The target is a bacterial Pleckstrin homology domain-containing protein from Sphingomonadales.

Target sequence: MGLFNATETNSETVARDYAPVLIEGERVLIAFKTMRDLVFLTNYRLCTVNVQGLTGRKVEIESIPYRSITRWAIERAGTFDMDADLTVWVAGSDEPLEVKVAASANIVGVQQVLARAILGGGR

Starting minibinder: SPEEEAIDAVFAAGILLPLYGPPEKRKKLEEFADEYERRHPGGKIDYKEYARALKKFLEEIERQ

Predicted complex (target, then binder):
């Protein structure tokens, strides 16, 4: 379970484009994307969009309630201004979710968004 | 960028149609994707070019 070479993308754009996935009162707080794959955090849940096949006709949209997240970690790789690794452990899953984000200067901001979303239960 | 946002919107629409769209439109999308893959042998697709074709297709089925 993972998203690699992702970049942060506009949460308002994701909310507009993925409106059918969202429920009333749900807001997208932060989002990361590759060409075809997406991970976004809302005030209620963490969602992944995994696209497979040449034209993307196999799609999985997974929702992970924040109460199911047991641990998360943010790590900057090495001594270079390189990818930051976000790892999320989910109760009942053997494999964590991994998101590798191209260089990000705002690690503190990302940590704060995750902490508020996961610990606050979307409040 | 505006171009990247437009491409992302088209991909989102194509992603959501198979999951949440009406059955006849899901079938039409499946047929479109099958035909597109047949015309582009070799297993590599230029995704900007595909996004443009997908946009035209989505506009056509919205008019029906």
């Amino acid at each position: 379970m993972g998203l690699f070479n992702a970049t942060e993308t506009n949460s308002e754009t994701v909310a507009r484009d993925y409106a059918p996935v969202l429920i009333e009162g749900e807001r997208v707080l932060i989002a990361f994307k590759t060409m075809r794959d997406l991970v976004f955090l809302t005030n209620y849940r963490l969602c992944t969009v995994n696209v497979q096949g040449l034209t993307g006709r196999k799609v999985e949209i997974e929702s992970i309630p924040y109460r199911s997240i047991t641990r998360w970690a943010i790590e900057r790789a090495g001594t270079f201004d390189m990818d930051a690794d976000l790892t999320v452990w989910v109760a009942g899953s053997d494999e964590p979710l991994e998101v590798k984000v191209a260089a990000s200067a705002n690690i503190v901001g990302v940590q704060q968004v995750l902490a508020r979303a996961i610990l606050g239960g979307g409040r | 960028s505006p171009e990247e946002e437009a491409i992302d919107a088209v991909f989102a629409a194509g992603i959501l149609l198979p999951l949440y769209g009406p059955p006849e439109k899901r079938k039409k999308l499946e047929e479109f994707a099958d035909e597109y893959e047949r015309r582009h042998p070799g297993g590599k697709i230029d995704y900007k070019e595909y996004a443009r074709a997908l946009k035209k297709f989505l506009e056509e089925i919205e008019r029906q």

Every structure and binding effect here is a computer prediction, not a measurement.

Q: The first round makes the binder swaps I15T and A33D. I15, in helix 1, rests against target V49, V51 and V59, and A33, in helix 2, against target T55. What do polar replacements do?

A: Predicted binding is stronger, and this becomes the running best, the base for further swaps until something beats it. T15 keeps only V59, D33 stays on T55, and binder F11 gains target R36. Aspartate may suit the nearby positive target R57, but neither swap can be credited alone.

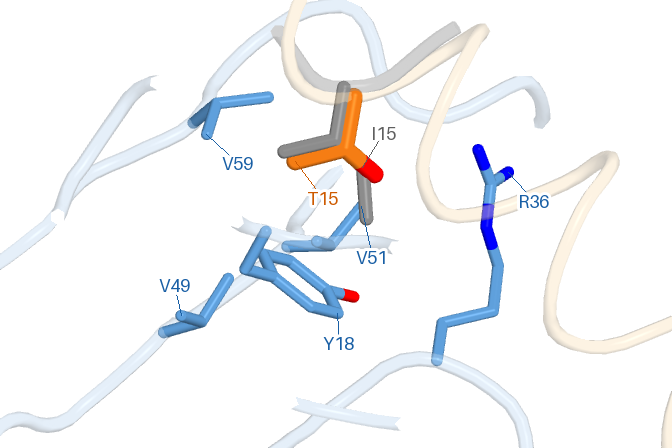
I15T beside target V49, V51 and V59, with the old side chain gray, the new one orange and target residues blue. The close-ups each come from a single predicted structure, whose polar contacts are dashed; the text counts only contacts that most of the models share.

Q: What if those positions, touching target V59 and T55, turn hydrophobic with T15V and D33L?

A: The result is a far poorer predicted binder. V15 regains target V49 and L33 reaches target R57, while binder F11 leaves target M35. Added contacts evidently don't guarantee a better design.

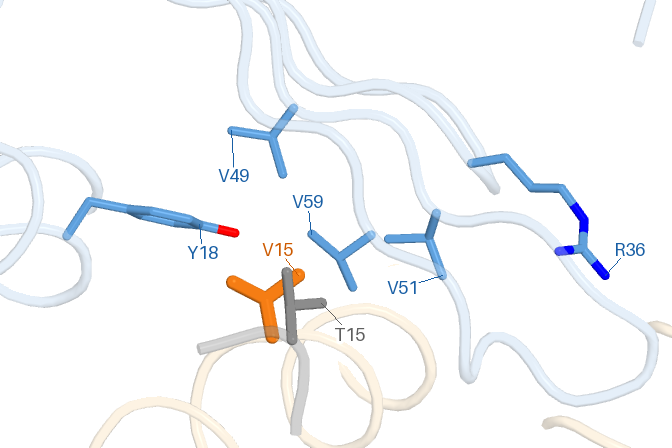
T15V near target V49, V51 and V59.

Q: Binder D8 and D34 form salt bridges with target K33 and R57 respectively, and T15 touches target V59. How do D8H, T15L and D34Q fare?

A: Predicted binding is much weaker, with no reliable placement of the binder. Removing acids that face positive residues is a plausible cause.

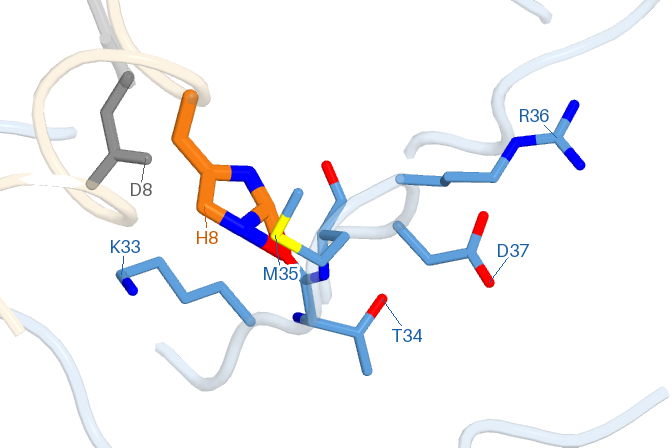
D8H near target K33 and M35.

Q: Binder E4 pairs with target K33, while F11 and helix 3's Y47 lie against target M35 and R36. What comes of E4Q, F11L and Y47D?

A: Predicted binding is about the same, so the running best stays. Q4 loses its salt bridge and L11 keeps only M35, but D47 forms a bridge with R36, which may compensate.

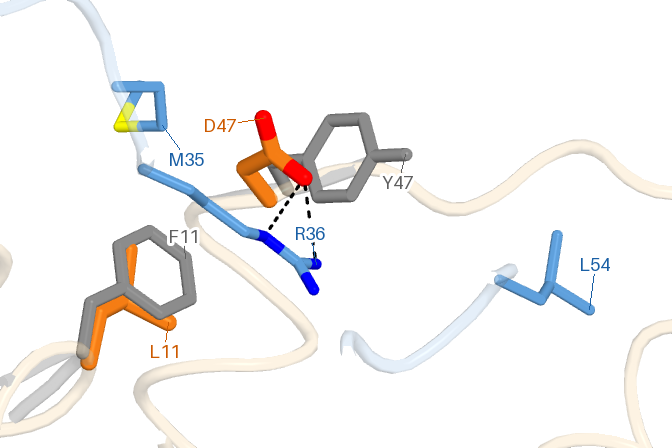
Y47D and F11L with target M35, R36 and L54.

Q: What about D8V, G43W and I45T? D8 pairs with target K33, and in the binder's loop, I45 leans on target L54 while G43 grazes it.

A: This is a much poorer predicted binder, with no dependable bound structure. Losing D8's charge is again a suspect, though the loop swaps could also contribute.

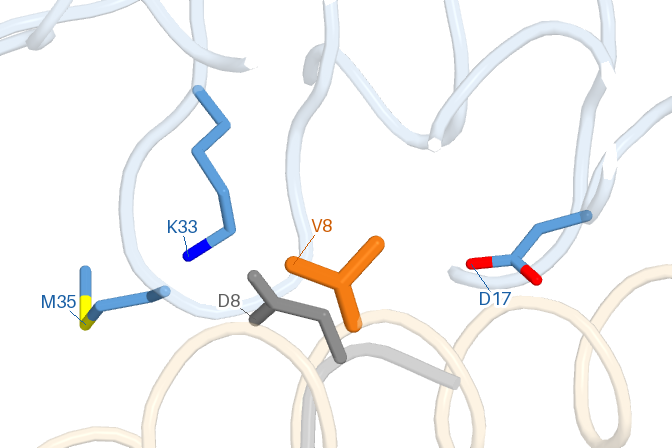
D8V among target D17, K33 and M35.

Q: Binder E4 pairs with target K33, and A12 tucks against target D17 and Y18. What happens with E4K and A12Y?

A: Predicted binding weakens sharply, and the binder's position becomes uncertain. Lysine may repel K33, and tyrosine may be too large for alanine's space.

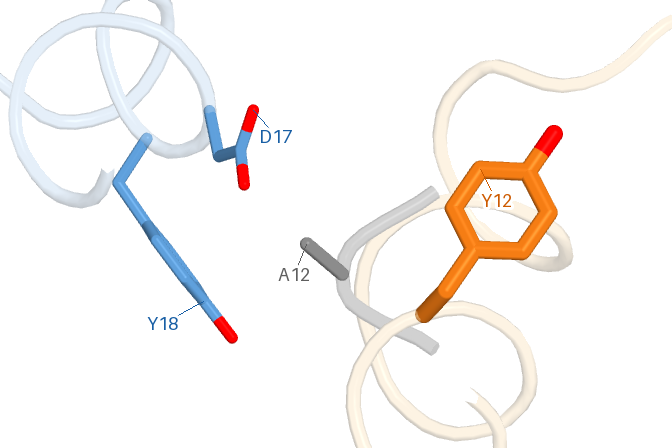
A12Y beside target D17 and Y18.

Q: Binder E37 hydrogen-bonds to target T55 and pairs with R57, F11 covers target M35 and R36, and G43 skims target L54. Where do F11M, E37L and G43R lead?

A: To weaker predicted binding. M11 has no lasting contact, R43 still only skims L54, and L37 touches L54 and T55 without glutamate's polar bonds. The losses at 11 and 37 are the likely cost.

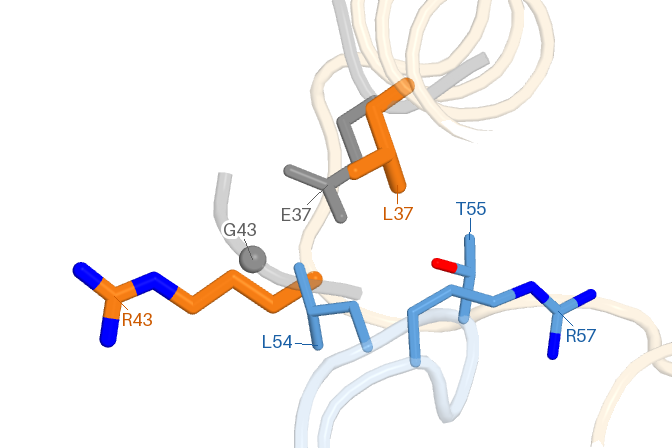
E37L and G43R with target L54, T55 and R57.

Q: Neither G14 nor P18 in binder helix 1 consistently touches the target. What do G14D and P18R change?

A: They give a better predicted binder, the new running best. D14 forms a salt bridge with target R36. R18 lies along target G56, R57 and V59 and hydrogen-bonds to the backbone of T55 and G56. These gains apparently outweigh its closeness to the like-charged R36.

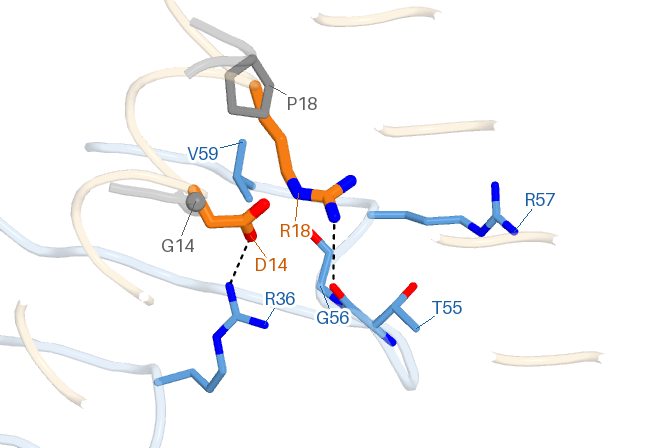
P18R and G14D with target R36, T55, G56, R57 and V59.

Q: With binder R18 on that target loop and F11 on target M35 and R36, how do F11I and R18H do?

A: Predicted binding is weaker. I11 keeps only R36, H18 touches target R57 and V59 without backbone hydrogen bonds, and binder D14 loses its salt bridge. Both replacements may lack the reach.

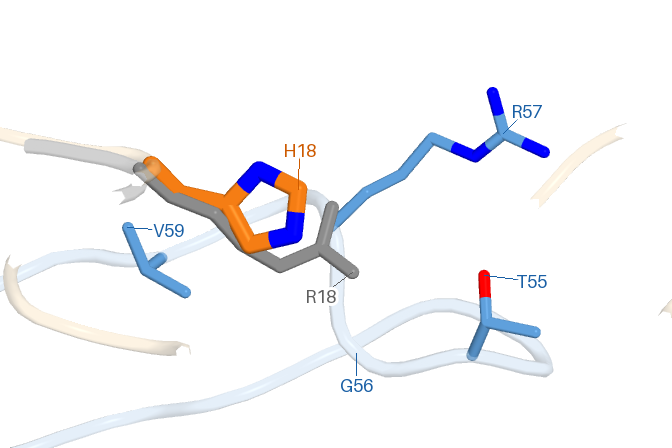
R18H by target T55, G56, R57 and V59.

Q: Binder F11 sits on target M35 and R36, and T15 on target V59. What if F11R and T15E put charges there?

A: The variant is a far poorer predicted binder, with no trustworthy docked arrangement. Arginine may repel R36, and glutamate would probably be costly to bury among the target's valines.

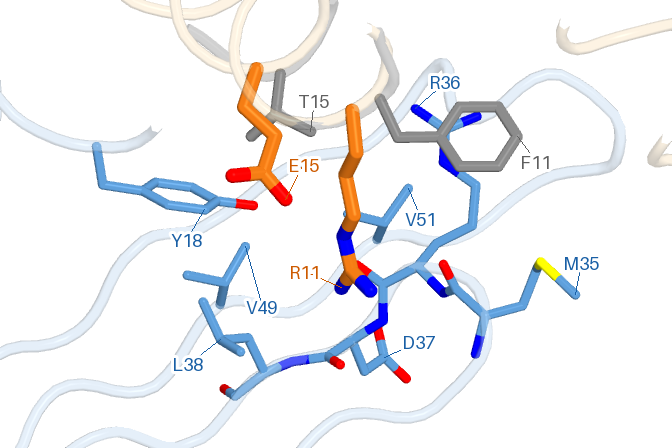
F11R and T15E laid onto the earlier design's pose, near target M35, R36, V49 and V51.

Q: Binder D14 pairs with target R36, while Y20 just brushes target V21 and I61. What follows from D14A and Y20F?

A: Weaker predicted binding. F20 sits much as tyrosine does, but A14 loses the bridge and binder F11 comes off target M35 and R36. That points toward position 14 without isolating it.

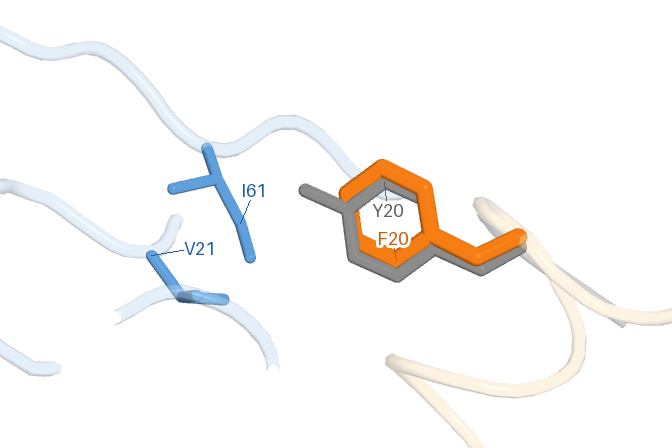
Y20F near target V21 and I61.

Q: Binder R18 bonds to the backbone of target T55 and G56, and H40, in the binder's loop, has no regular partner. How about R18Q and H40L?

A: Predicted binding hardly changes, and the swaps aren't kept. Q18 retains the G56 bond and contact with target V59, while L40 grazes target L54. Hydrogen bonding may matter more than charge at 18.

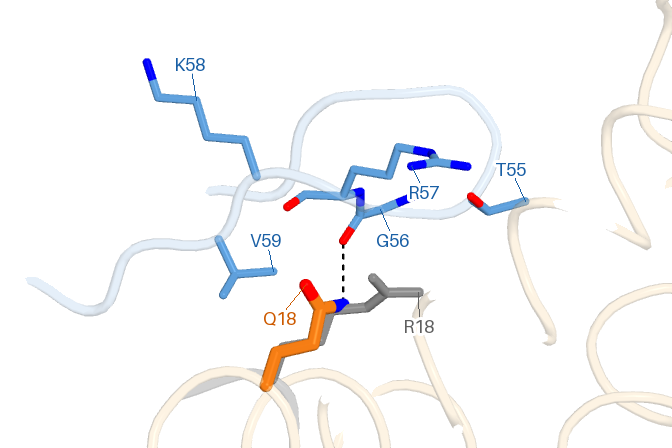
R18Q alongside target G56 and V59.

Q: Binder E5 scarcely reaches target T13, and D34 pairs with target R57. What do E5S and D34Y do?

A: They make predicted binding much weaker. Neither new residue holds on to the target, and binder R18 loses its bond to target T55. With E5 so peripheral, the missing D34 bridge is the likelier reason.

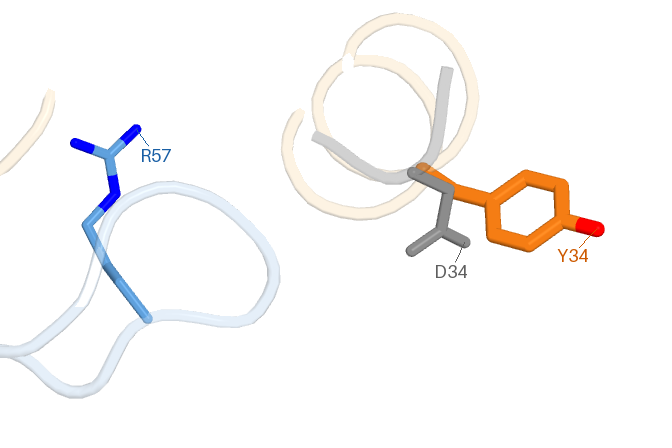
D34Y with target R57.

Q: This round brings in aromatics with E5Y, D8Y and E37W. E5 brushes target T13, D8 pairs with target K33, and E37 engages target L54, T55 and R57. What happens?

A: A far poorer predicted binder results. Y5 meets T13 and Y8 meets target K33 and M35, but W37 disengages, the binder shifts, and its R18 loses the backbone bonds. The rings seem unable to replace the salt bridges.

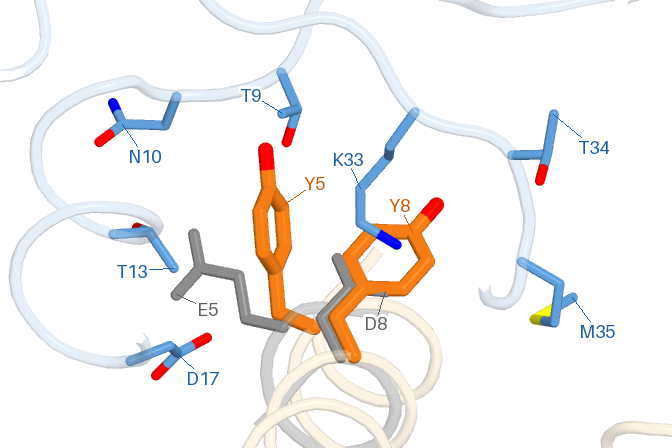
D8Y and E5Y near target T13, K33 and M35.

Q: Binder F11 touches target M35 and R36, Y47 touches M35, and Y50 rests on target T55 and bonds to its backbone. What about F11Y, Y47F and Y50H?

A: Predicted binding is stronger, making this the running best. Y11 and F47 each contact M35 and R36, H50 stays on T55 without the hydrogen bond, and binder T15 gains target I61. Snugger packing may explain it, even though binder D14's salt bridge disappears.

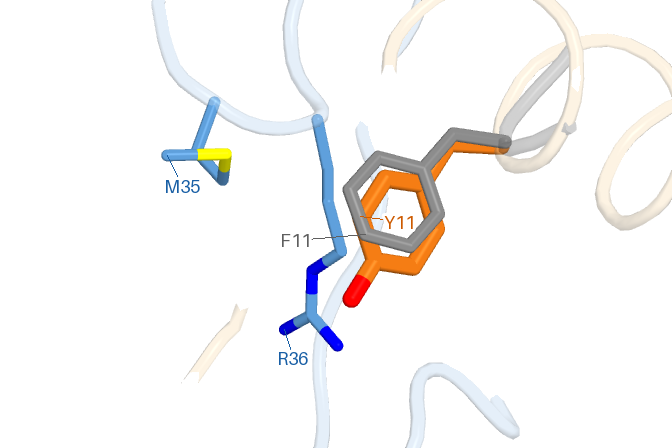
F11Y beside target M35 and R36.

Q: Binder D8 pairs with target K33, and Y11 covers target M35 and R36. How do D8E and Y11D compare?

A: Predicted binding is far weaker. E8 preserves the salt bridge, whereas D11 hardly reaches M35, so the lost ring is the likelier cause.

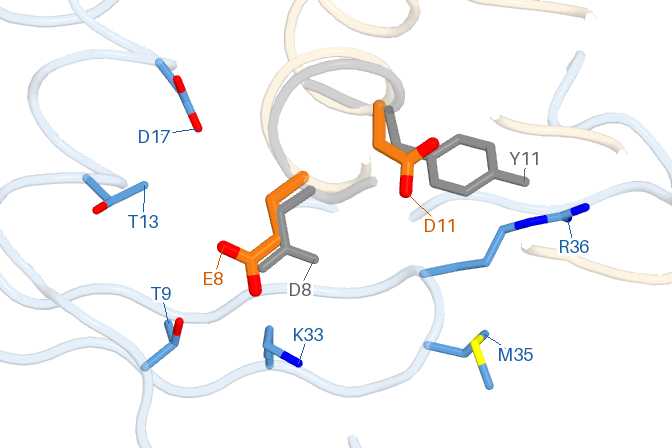
D8E and Y11D with target K33, M35 and R36.

Q: Binder D34 pairs with target R57, and I45 leans on target L54. What comes of D34W and I45Y?

A: A much poorer predicted binder. Y45 still meets L54, but W34 finds no stable partner, and binder Y36 and H50 leave target T55. D34 may help hold the binder against this loop.

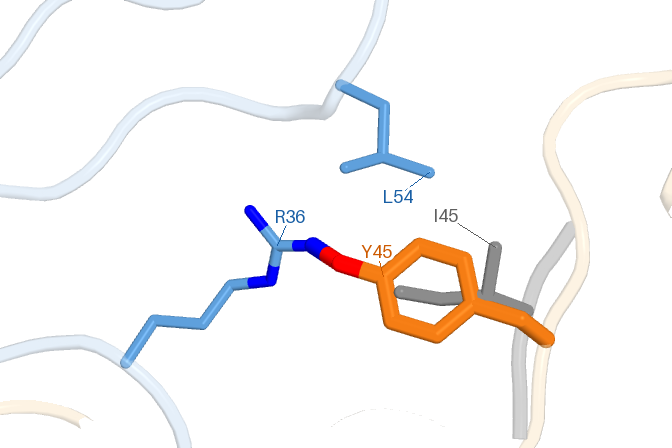
I45Y near target R36 and L54.

Q: Binder D8 pairs with target K33, L16 touches target Y18 and P20, and F47 touches target M35 and R36. What do D8Q, L16F and F47W bring?

A: Much weaker predicted binding. F16 spreads onto target D17, V21 and I61, and W47 keeps its partners, but Q8 trades the salt bridge for a hydrogen bond to D17, and binder Y11 leaves M35. Lost charge or crowding could be responsible.

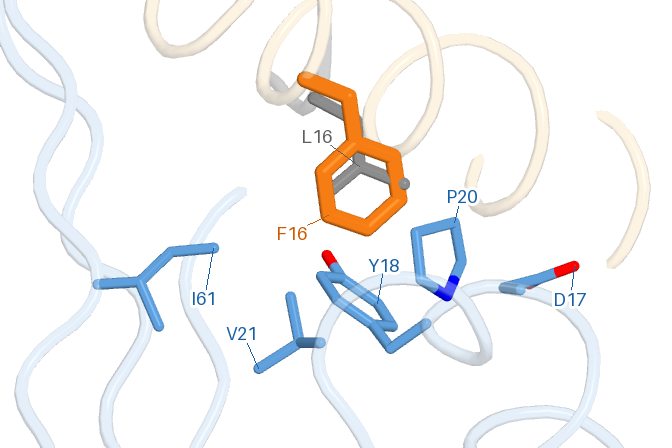
L16F among target D17, Y18, P20, V21 and I61.

The best design overall comes from round 15 and carries F11Y, G14D, I15T, P18R, A33D, Y47F and Y50H. It is a far better predicted binder than the start, with a confidently modelled interface.

Final sequence: SPEEEAIDAVYAADTLLRLYGPPEKRKKLEEFDDEYERRHPGGKIDFKEHARALKKFLEEIERQ

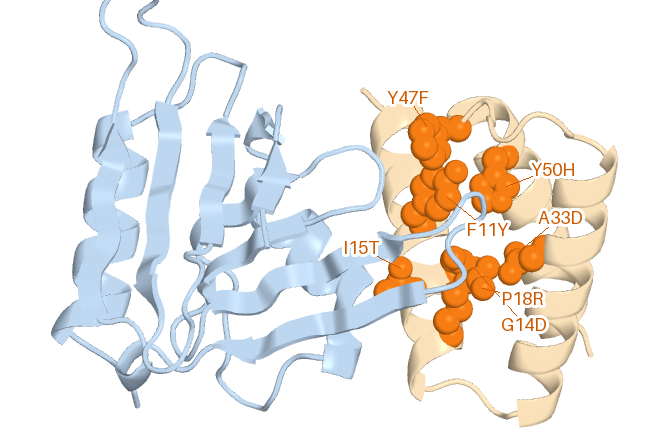
The final complex, with the target pale blue, the binder pale orange and side chains that differ from the start as orange spheres.

The predictions favor a binder with acids facing the target's positive residues: D8 for K33, and D34 and E37 for R57. Every variant that removes one of these charges fares worse, although always alongside other swaps. They also favor aromatic rings at binder positions 11 and 47 over target M35 and R36, and a long hydrogen-bond donor at 18, arginine or perhaps glutamine, for the backbone of target G56.

Elsewhere on the binder, they favor a small A12 against target D17 and Y18, threonine at 15 on target V59, aspartate at 33 by target T55, and hydrophobic L16, L19 and I45 on target P20, I61 and L54 respectively. An acid at 14 may help, though its salt bridge is absent from the final model.

The swaps to avoid are those that replace the key acids, put charge at 11 or 15, or add bulk at 12. Larger hydrophobic side chains often touch more of this target, yet the designs carrying them are repeatedly poorer predicted binders.